Target, the bacterial HTH-type transcriptional repressor FabR: FYRHFAELDELGLALVDEGGVALRQLMRQARKRIARNGSAISTSVDTFMEYLGNNSNLFRLMLRESTGVSKPFRTAIKAEIDHFVTELAADLARIADEENRPLSDSKLVADAMVTLVFNQGAEALDATPPEKEALKDKLKTELRMILVGSRTIARHKR

Starting binder, a 63-residue minibinder: MDDDDIFFVIFYYIPYALFLMFILIAGPGGSLEEVRRRVRRERREFRKELREELKELKKERKK

Here is the predicted structure of the unmutated complex.
Amino acid sequence: FYRHFAELDELGLALVDEGGVALRQLMRQARKRIARNGSAISTSVDTFMEYLGNNSNLFRLMLRESTGVSKPFRTAIKAEIDHFVTELAADLARIADEENRPLSDSKLVADAMVTLVFNQGAEALDATPPEKEALKDKLKTELRMILVGSRTIARHKR
Amino acid sequence: MDDDDIFFVIFYYIPYALFLMFILIAGPGGSLEEVRRRVRRERREFRKELREELKELKKERKK
């Protein structure tokens, strides 16, 4: 029901604090790099892979511990993921409308992109440097296809 | 297309979603309600920060 791994709890807390600081720093750097070079997709994928590399213990722990927590916590995890996907979809739809480039089915877009990024992130954890570069290229292509597809569908319905 | 702010938003959300799920999974000692309250607070602060960062990105792109 509850965990009595004091040493694991201390490691978990340190990883949470470290990950939060690193995330804020990387996202600020990503914004500045995008402003300079203009490539949001390349910069964002590179930044994400940097984050995973610097916080791989967090990501591995998350992937493996989901079966080890109690059912109320598993239910809470699923609910929080759904909240994130819903909020992401709303923000994507808002940005797309503001830019006059609407999306077809922003919830599906958000779900598809989140799913791809998680899966490619999991593969990247054990990848060699050349394999990681190939995964980044694949991910960029997949995200482009989803975005173009969603916008093309939206244009043809109008 | 490669300069679309949608990609910045997606990649802002995903690492933070991972971070919040980690708090839920590895959160020590607290009740589920305490952990969920922390997650909700972090999510609210994250969305405020994202809006500020996106506003700054749009301003810098326009020069």

The site is a mostly helical surface of FabR, where nonpolar residues such as Phe48, Met62, Phe84 and Val117 are bordered by charged ones such as Arg31, Glu80, Glu99 and Arg144. The binder meets it with an acidic N-terminal loop, a hydrophobic first helix and a highly charged second helix. All structures and binding effects are model predictions, and experiments might show otherwise. Every mutation is in the binder, and the starting sequence is the first running best.

The first design, with Val9→Ile, Phe11→Gln and Leu50→Val, is predicted to have lower affinity. In the first helix, Phe11 lies against target Ser44, Val45, Phe48, Val117 and Leu143, whereas Gln11 keeps only Ser44. Ile9 retains target Ile95 but loses Leu92, and position 50 has little contact either way. A polar amide at the largely nonpolar Phe11 site is the likeliest cause, although it is not tested alone.

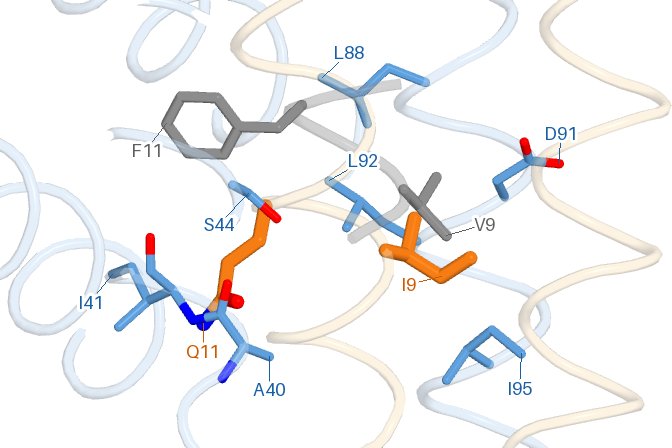
Phe11→Gln and Val9→Ile near target Ser44, Leu92 and Ile95, with old side chains in gray, new ones in orange and target residues in blue. The close-ups each come from a single predicted structure, whose polar contacts are dashed; a bond that most other predictions lack is treated as absent in the text.

With Tyr12→Leu and Leu18→Phe, modelled binding holds about steady. Leu12 keeps target Met27 and adds Leu26, while Phe18 stays against target Phe59 and Met62 but loses Phe118. Both replacements are hydrophobic, which may explain the tolerance. Neither is carried forward.

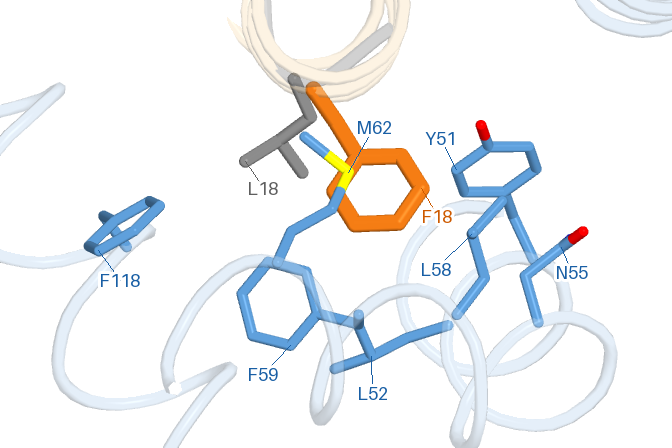
Leu18→Phe beside target Phe59, Met62 and Phe118.

When Asp2→Asn, Asp3→Pro and Leu18→Pro are introduced, the predicted complex is weaker. Asn2 lacks the salt bridge to target Arg144 and the backbone hydrogen bonds to Ala40 and Ile41, while Pro3 meets target Arg101. Pro18 keeps the same neighbors as leucine, but proline has no backbone NH and may strain the helix. Either the loop or the helix could account for the loss.

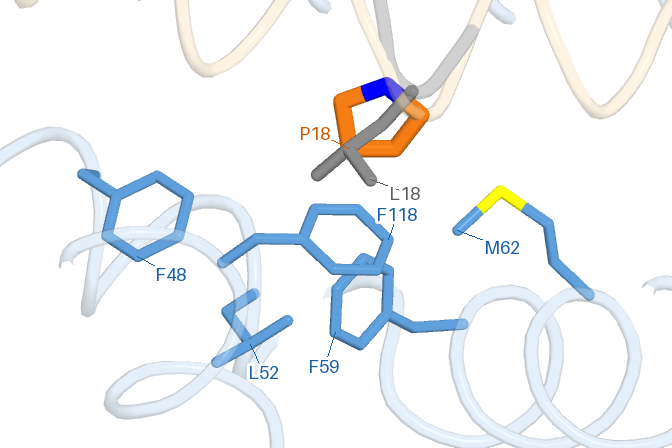
Leu18→Pro beside target Phe59, Met62 and Phe118.

The computed effect of Val9→His, Tyr13→Leu and Leu32→Phe on binding is unfavorable. His9 loses target Leu92. Leu13 retains only target Phe84, giving up Leu88 and the tyrosine's hydrogen bonds to Glu87 and Asp91. The binder also shifts, with Phe32 lying by target Leu8 and Asp9 instead of Pro72 and Phe73, so the loss cannot be assigned to one position.

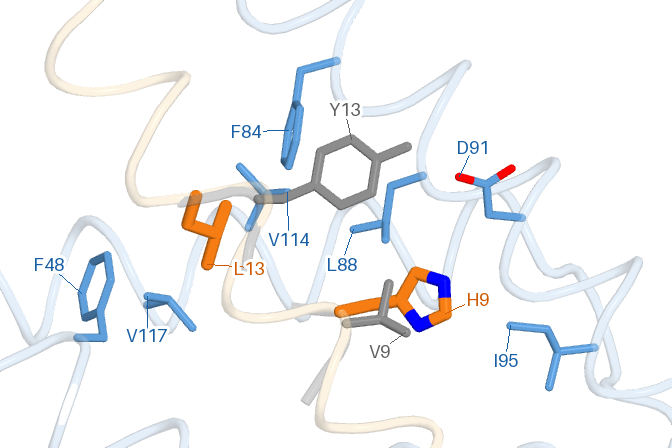
Tyr13→Leu and Val9→His near target Phe84, Asp91 and Ile95, with the old binder overlaid on the new pose.

According to the model, Glu49→Tyr with Leu54→Phe leaves binding essentially unaffected, and the running best stands. Both lie in the second helix. Tyr49 exchanges a salt bridge with target Arg24 for simple contact, and Phe54 meets target Ile95 as leucine does. That salt bridge appears dispensable.

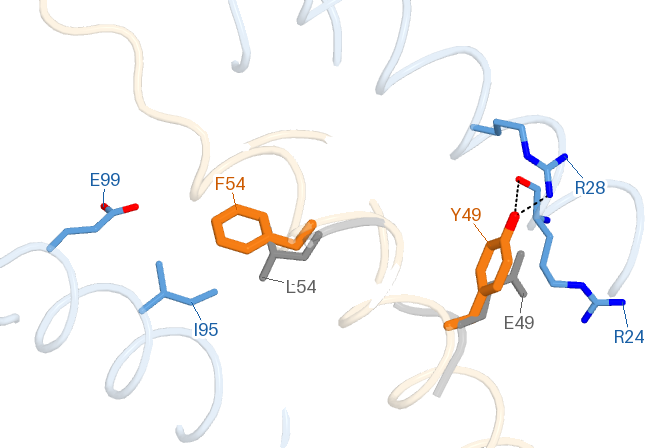
Glu49→Tyr and Leu54→Phe beside target Arg24 and Ile95.

Relative to the running best, Phe8→Leu with Pro15→Ala barely alters the predicted association. Leu8 keeps target Ile34 and trades Arg31 for Ala30. Ala15 remains against target Phe48 and Tyr51 but no longer reaches Leu23. Smaller nonpolar residues seem acceptable in this pairing, but they are not retained.

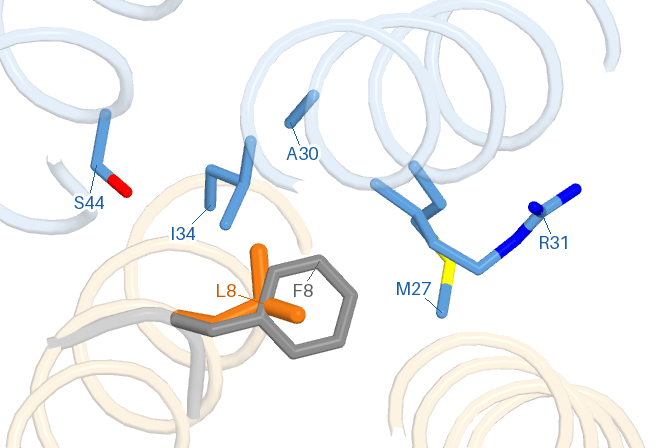
Phe8→Leu near target Ala30, Arg31 and Ile34.

The design with Leu20→Ser and Glu60→Lys is scored by the model as affinity-lowering. Near the end of the second helix, Glu60 forms a salt bridge with target Arg31, and lysine puts a positive charge beside that arginine. Ser20 keeps target Phe84 and adds Glu80, but offers less nonpolar surface than leucine. Repulsion is a plausible cause, though the serine may contribute.

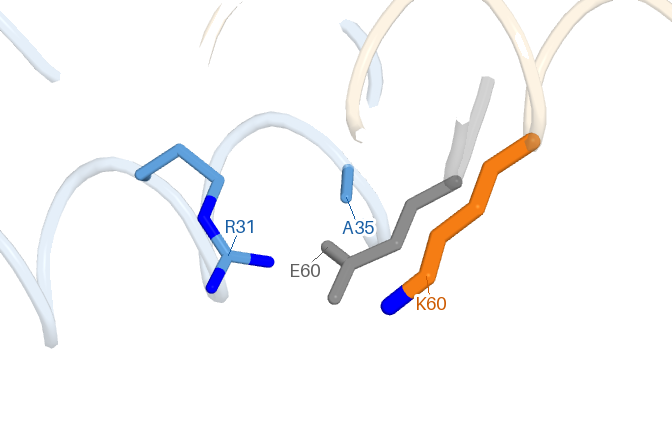
Glu60→Lys beside target Arg31 and Ala35.

With Phe8→Ile, Phe11→Asn and Phe19→Trp, modelled binding drops sharply. Asn11, like glutamine earlier, touches only target Ser44 and abandons the nonpolar residues around it. Ile8 keeps target Ile34 but loses Arg31, while Trp19 has the same partners as phenylalanine. The result again suggests that position 11 needs a large hydrophobic side chain.

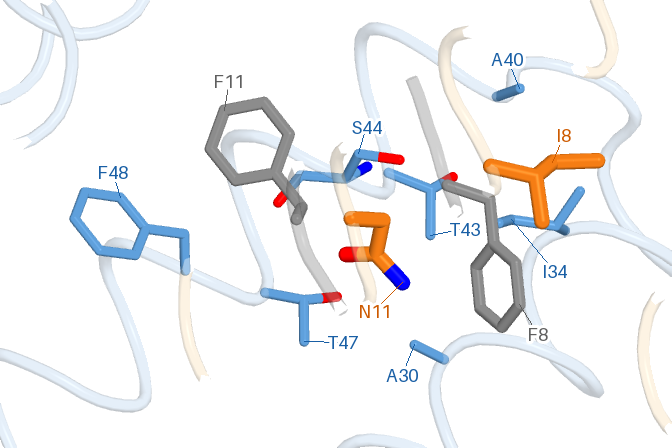
Phe11→Asn and Phe8→Ile near target Ile34, Ser44 and Phe48.

Introducing Phe11→His, Ile14→Gln and Phe22→Tyr gives a complex that is predicted to be weaker. His11 lies by target Met27, Ser44 and Thr47 and misses the nonpolar cluster, so a ring alone does not seem sufficient. Gln14 loses target Val114 and places an amide against Phe48 and Val117. Tyr22 keeps target Val16 and Leu58 and gains Met62, but loses Gly12, Leu15 and Leu61. All three add polarity to a hydrophobic face, which is probably costly.

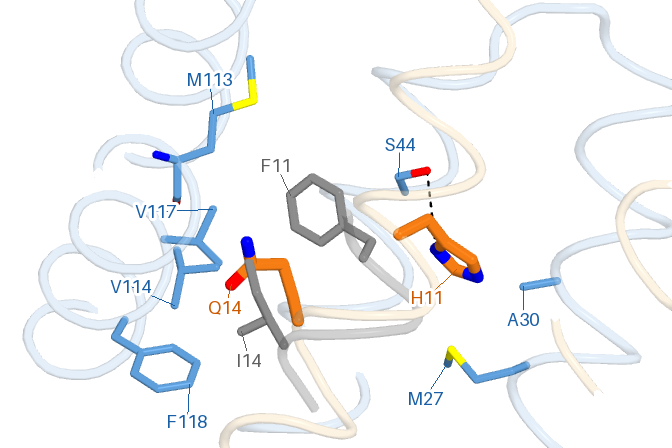
Phe11→His and Ile14→Gln near target Met27, Ser44, Val114 and Val117.

For Asp2→Trp with Tyr13→Leu, the computed effect on binding is unfavorable. Trp2 leaves target Ala40, Ile41 and Arg144 for Glu99, Arg101 and Arg151, and the N-terminal loop rearranges. Leu13 touches target Phe84 and Leu88 but cannot supply the tyrosine's hydrogen bonds. The two effects are not separated.

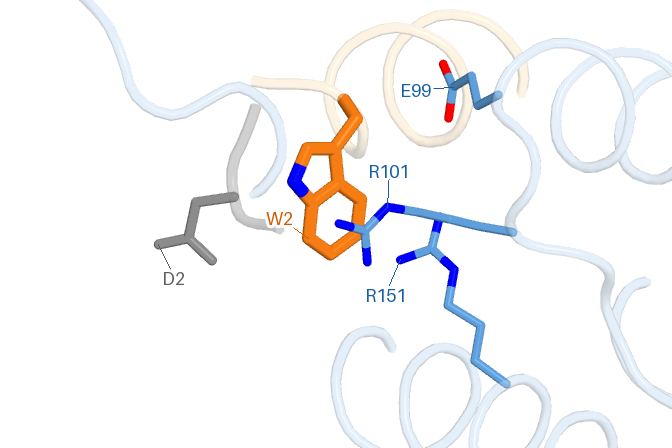
Asp2→Trp near target Glu99, Arg101 and Arg151, with the old binder overlaid on the new pose.

The model indicates that Ile6→Lys, Leu32→Phe and Arg43→Gln greatly decrease binding. Ile6 rests against target Leu92 and Leu103. Lysine loses Leu103 and gains a salt bridge to target Glu99, but also sits near the like charge of Arg101. Gln43 exchanges salt bridges with target Glu80 and Glu87 for a hydrogen bond to His83, and Phe32 trades target Pro72 for Ala76. Charge at a nonpolar position and the lost ion pairs may both matter.

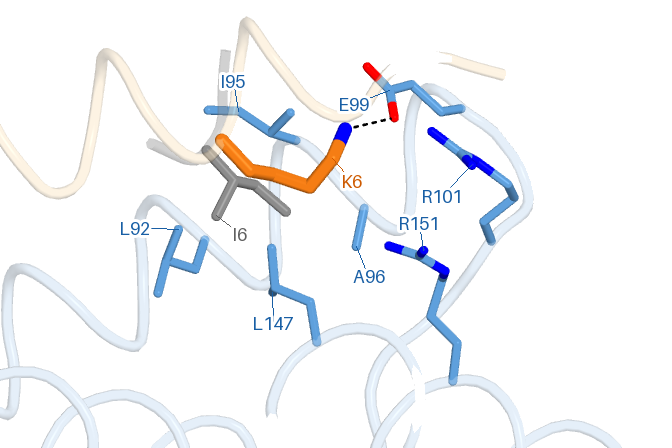
Ile6→Lys among target Leu92, Glu99 and Arg101.

Compared with the running best, Asp3→Asn with Phe7→Leu weakens the predicted association. Leu7 keeps target Ala40, Ile41 and Leu147 but falls short of Leu143. Asn3 gains a hydrogen bond to the backbone of target Gly38, while binder Asp2 loses its salt bridge to target Arg144. The smaller side chain at position 7 may underfill its site, though the loop change could share responsibility.

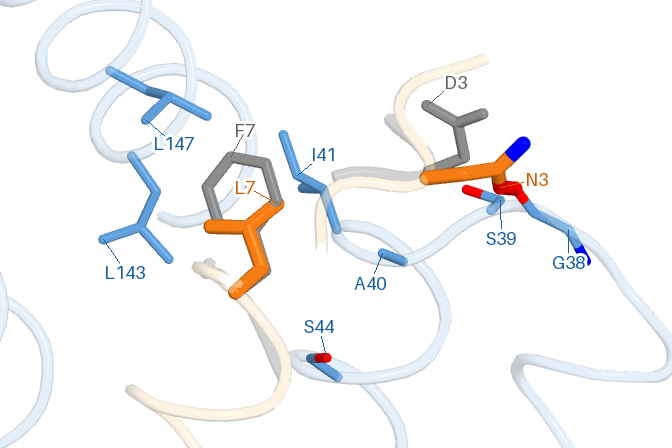
Phe7→Leu and Asp3→Asn near target Gly38, Ile41, Leu143 and Leu147.

The design with Tyr13→Glu and Ala17→Ser is predicted to be roughly affinity-preserving and is not carried forward. Glu13 keeps target Leu88, loses the tyrosine's hydrogen bonds and sits near the like-charged target Asp91. Ser17 still touches target Phe84. The contacts do not explain this tolerance, but it suggests that losing those hydrogen bonds is not enough to account for the two Tyr13→Leu results.

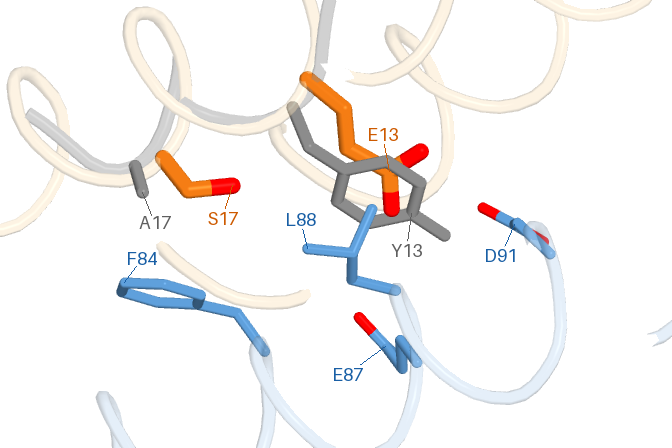
Tyr13→Glu and Ala17→Ser near target Phe84, Leu88 and Asp91.

With Glu49→Ser and Leu54→Ser, modelled binding stays about level. Ser49 touches target Arg24 without a salt bridge, and Ser54 has no lasting contact in place of leucine's with target Ile95. Since both aromatic and small polar residues are tolerated, these positions probably contribute little. The running best is unchanged.

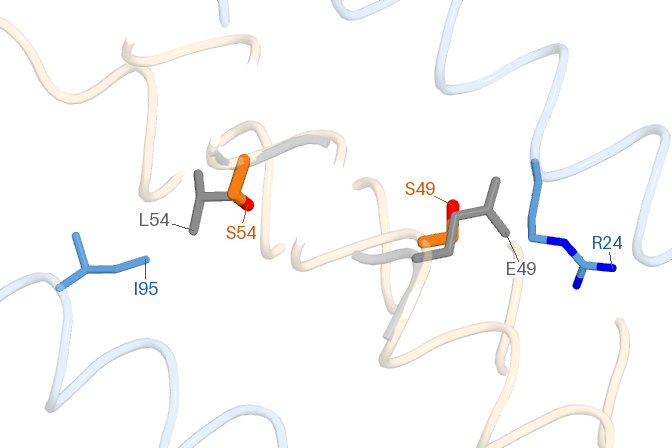
Glu49→Ser and Leu54→Ser near target Arg24 and Ile95.

When Val9→Glu and Pro28→Leu are introduced, the predicted complex is much weaker. The model cannot place this binder reliably, so its contacts are unknown. Val9 lies against target Leu92 and Ile95, where a carboxylate would probably be poorly accommodated. Pro28 touches target Leu13 from the loop between the binder's helices, and leucine might alter that turn.

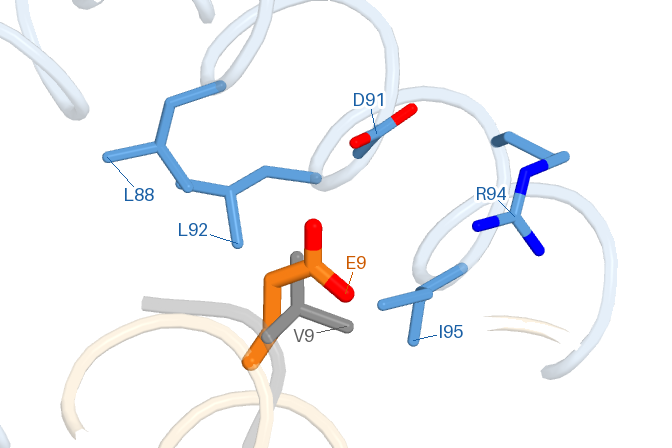
Val9→Glu with target Asp91, Leu92 and Ile95.

The computed effect of Pro15→Met with Phe19→Asn is favorable, and this design becomes the running best. Met15 keeps the proline's contacts with target Leu23, Phe48 and Tyr51 and extends to Met27 and Thr47. Asn19 touches target Leu23 in place of Val16, Gly19 and Gly20. Because alanine at position 15 brings no gain in its own pairing, methionine's longer nonpolar reach is a likelier explanation than removal of proline alone. A contribution from Asn19 cannot be excluded.

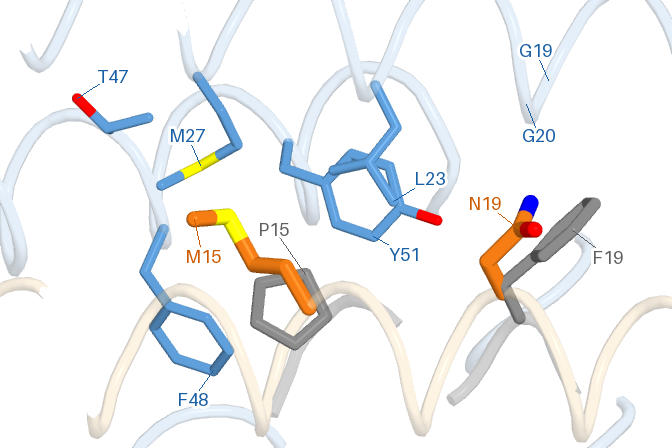
Pro15→Met and Phe19→Asn near target Leu23, Met27, Phe48 and Tyr51.

According to the model, adding Tyr16→Ala, Met21→Ile and Pro28→Ala increases binding further, and all three join the running best. Ala16 only grazes the tyrosine's partner, target Leu23, and Ile21 keeps methionine's contacts with target Met62, Ile77 and Ile81. Ala28 lies by target Val69 and Phe73 rather than Asp9 and Leu13, while binder Leu32 and Val35 also gain contact with target Phe73. A better-seated turn may underlie the gain, but no mutation is isolated.

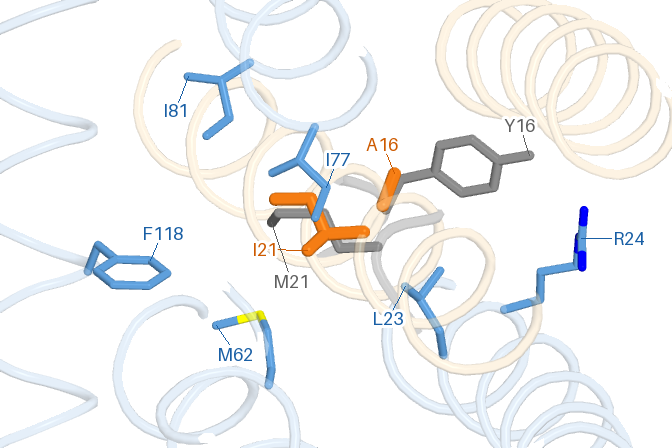
Met21→Ile and Tyr16→Ala near target Leu23, Met62, Ile77 and Ile81.

Relative to this running best, Phe8→Gln with Leu18→Lys greatly weakens the predicted association. Gln8 keeps target Ile34 but loses Met27 and Arg31. Lys18 hydrogen-bonds to target Tyr51 and retains Met62, but loses Phe59 and Phe118. Phenylalanine is tolerated at position 18, so a charge in these hydrophobic surroundings is the likelier problem than size, and Gln8 may add to it.

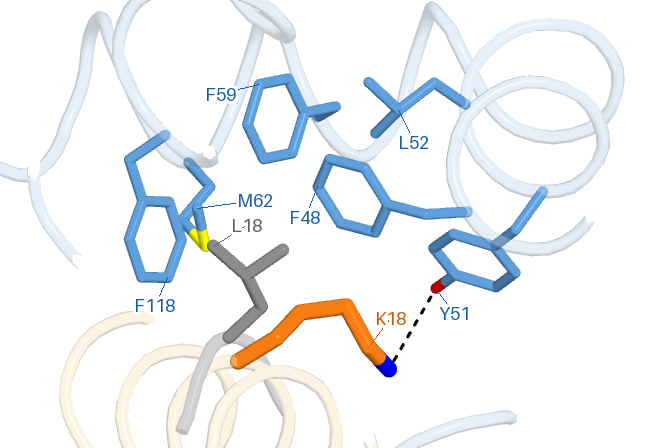
Leu18→Lys among target Tyr51, Phe59, Met62 and Phe118.

The design with Phe8→Leu, Ile14→Leu and Gly27→Met is modelled as strongly affinity-lowering. Leu14 keeps target Val114 and Val117 and gains Phe118, but loses Phe48 and Phe84. Met27, at the end of the binder's first helix, contacts target Leu13, while Leu8 retains only target Ile34. Leu8 is tolerated in an earlier background, which points tentatively to side-chain shape at position 14 or to the loss of a flexible glycine before the turn.

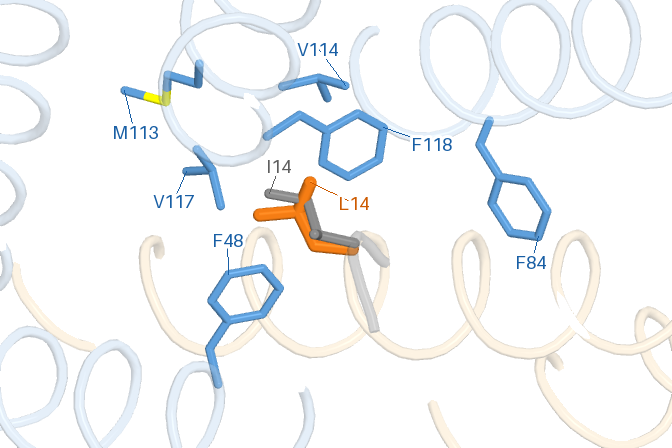
Ile14→Leu among target Phe48, Phe84, Val114, Val117 and Phe118.

The best design overall carries Pro15→Met, Tyr16→Ala, Phe19→Asn, Met21→Ile and Pro28→Ala. It is predicted to bind far better than the starting binder, and its interface is modelled with confidence.

Final binder: MDDDDIFFVIFYYIMAALNLIFILIAGAGGSLEEVRRRVRRERREFRKELREELKELKKERKK

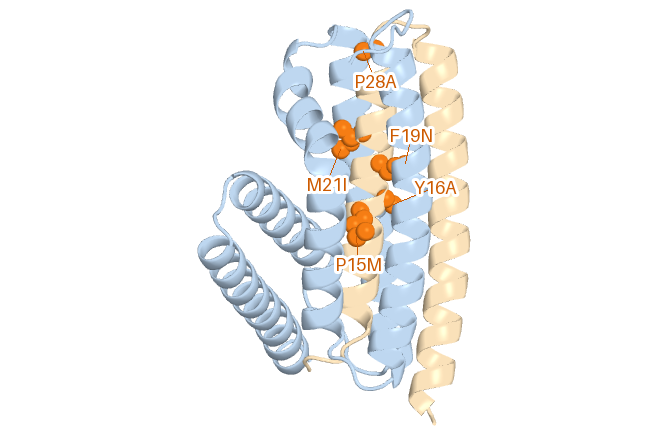
The final complex, with the target in pale blue, the binder in pale orange and the side chains that differ from the start as orange spheres.

The predictions favor a continuous hydrophobic face on the binder's first helix, with the caveat that every design changes several positions at once. They favor phenylalanine at position 7 against target Ile41, Leu143 and Leu147, and at position 11 against target Val45, Phe48 and Val117. They also favor isoleucine at 14, methionine at 15 reaching target Met27 and Tyr51, and leucine or phenylalanine at 18 against target Phe59 and Met62. Aliphatic residues suit positions 6, 9 and 21, and Gly27 with Ala28 suits the turn near target Phe73.

Around this face, the favored designs keep complementary charges, pairing binder Asp2 with target Arg144 and binder Arg43 with target Glu80, and retaining an acidic residue at position 60 near target Arg31. Positions 49 and 54 appear permissive, and positions 16 and 19 need not be aromatic. The predictions argue against polar replacements at 11 and 14, charges at 6, 9 and 18, proline at 18 and lysine at 60. Even conservative swaps at 7 and 14 occur in designs predicted to bind less well, so shape probably matters alongside hydrophobicity.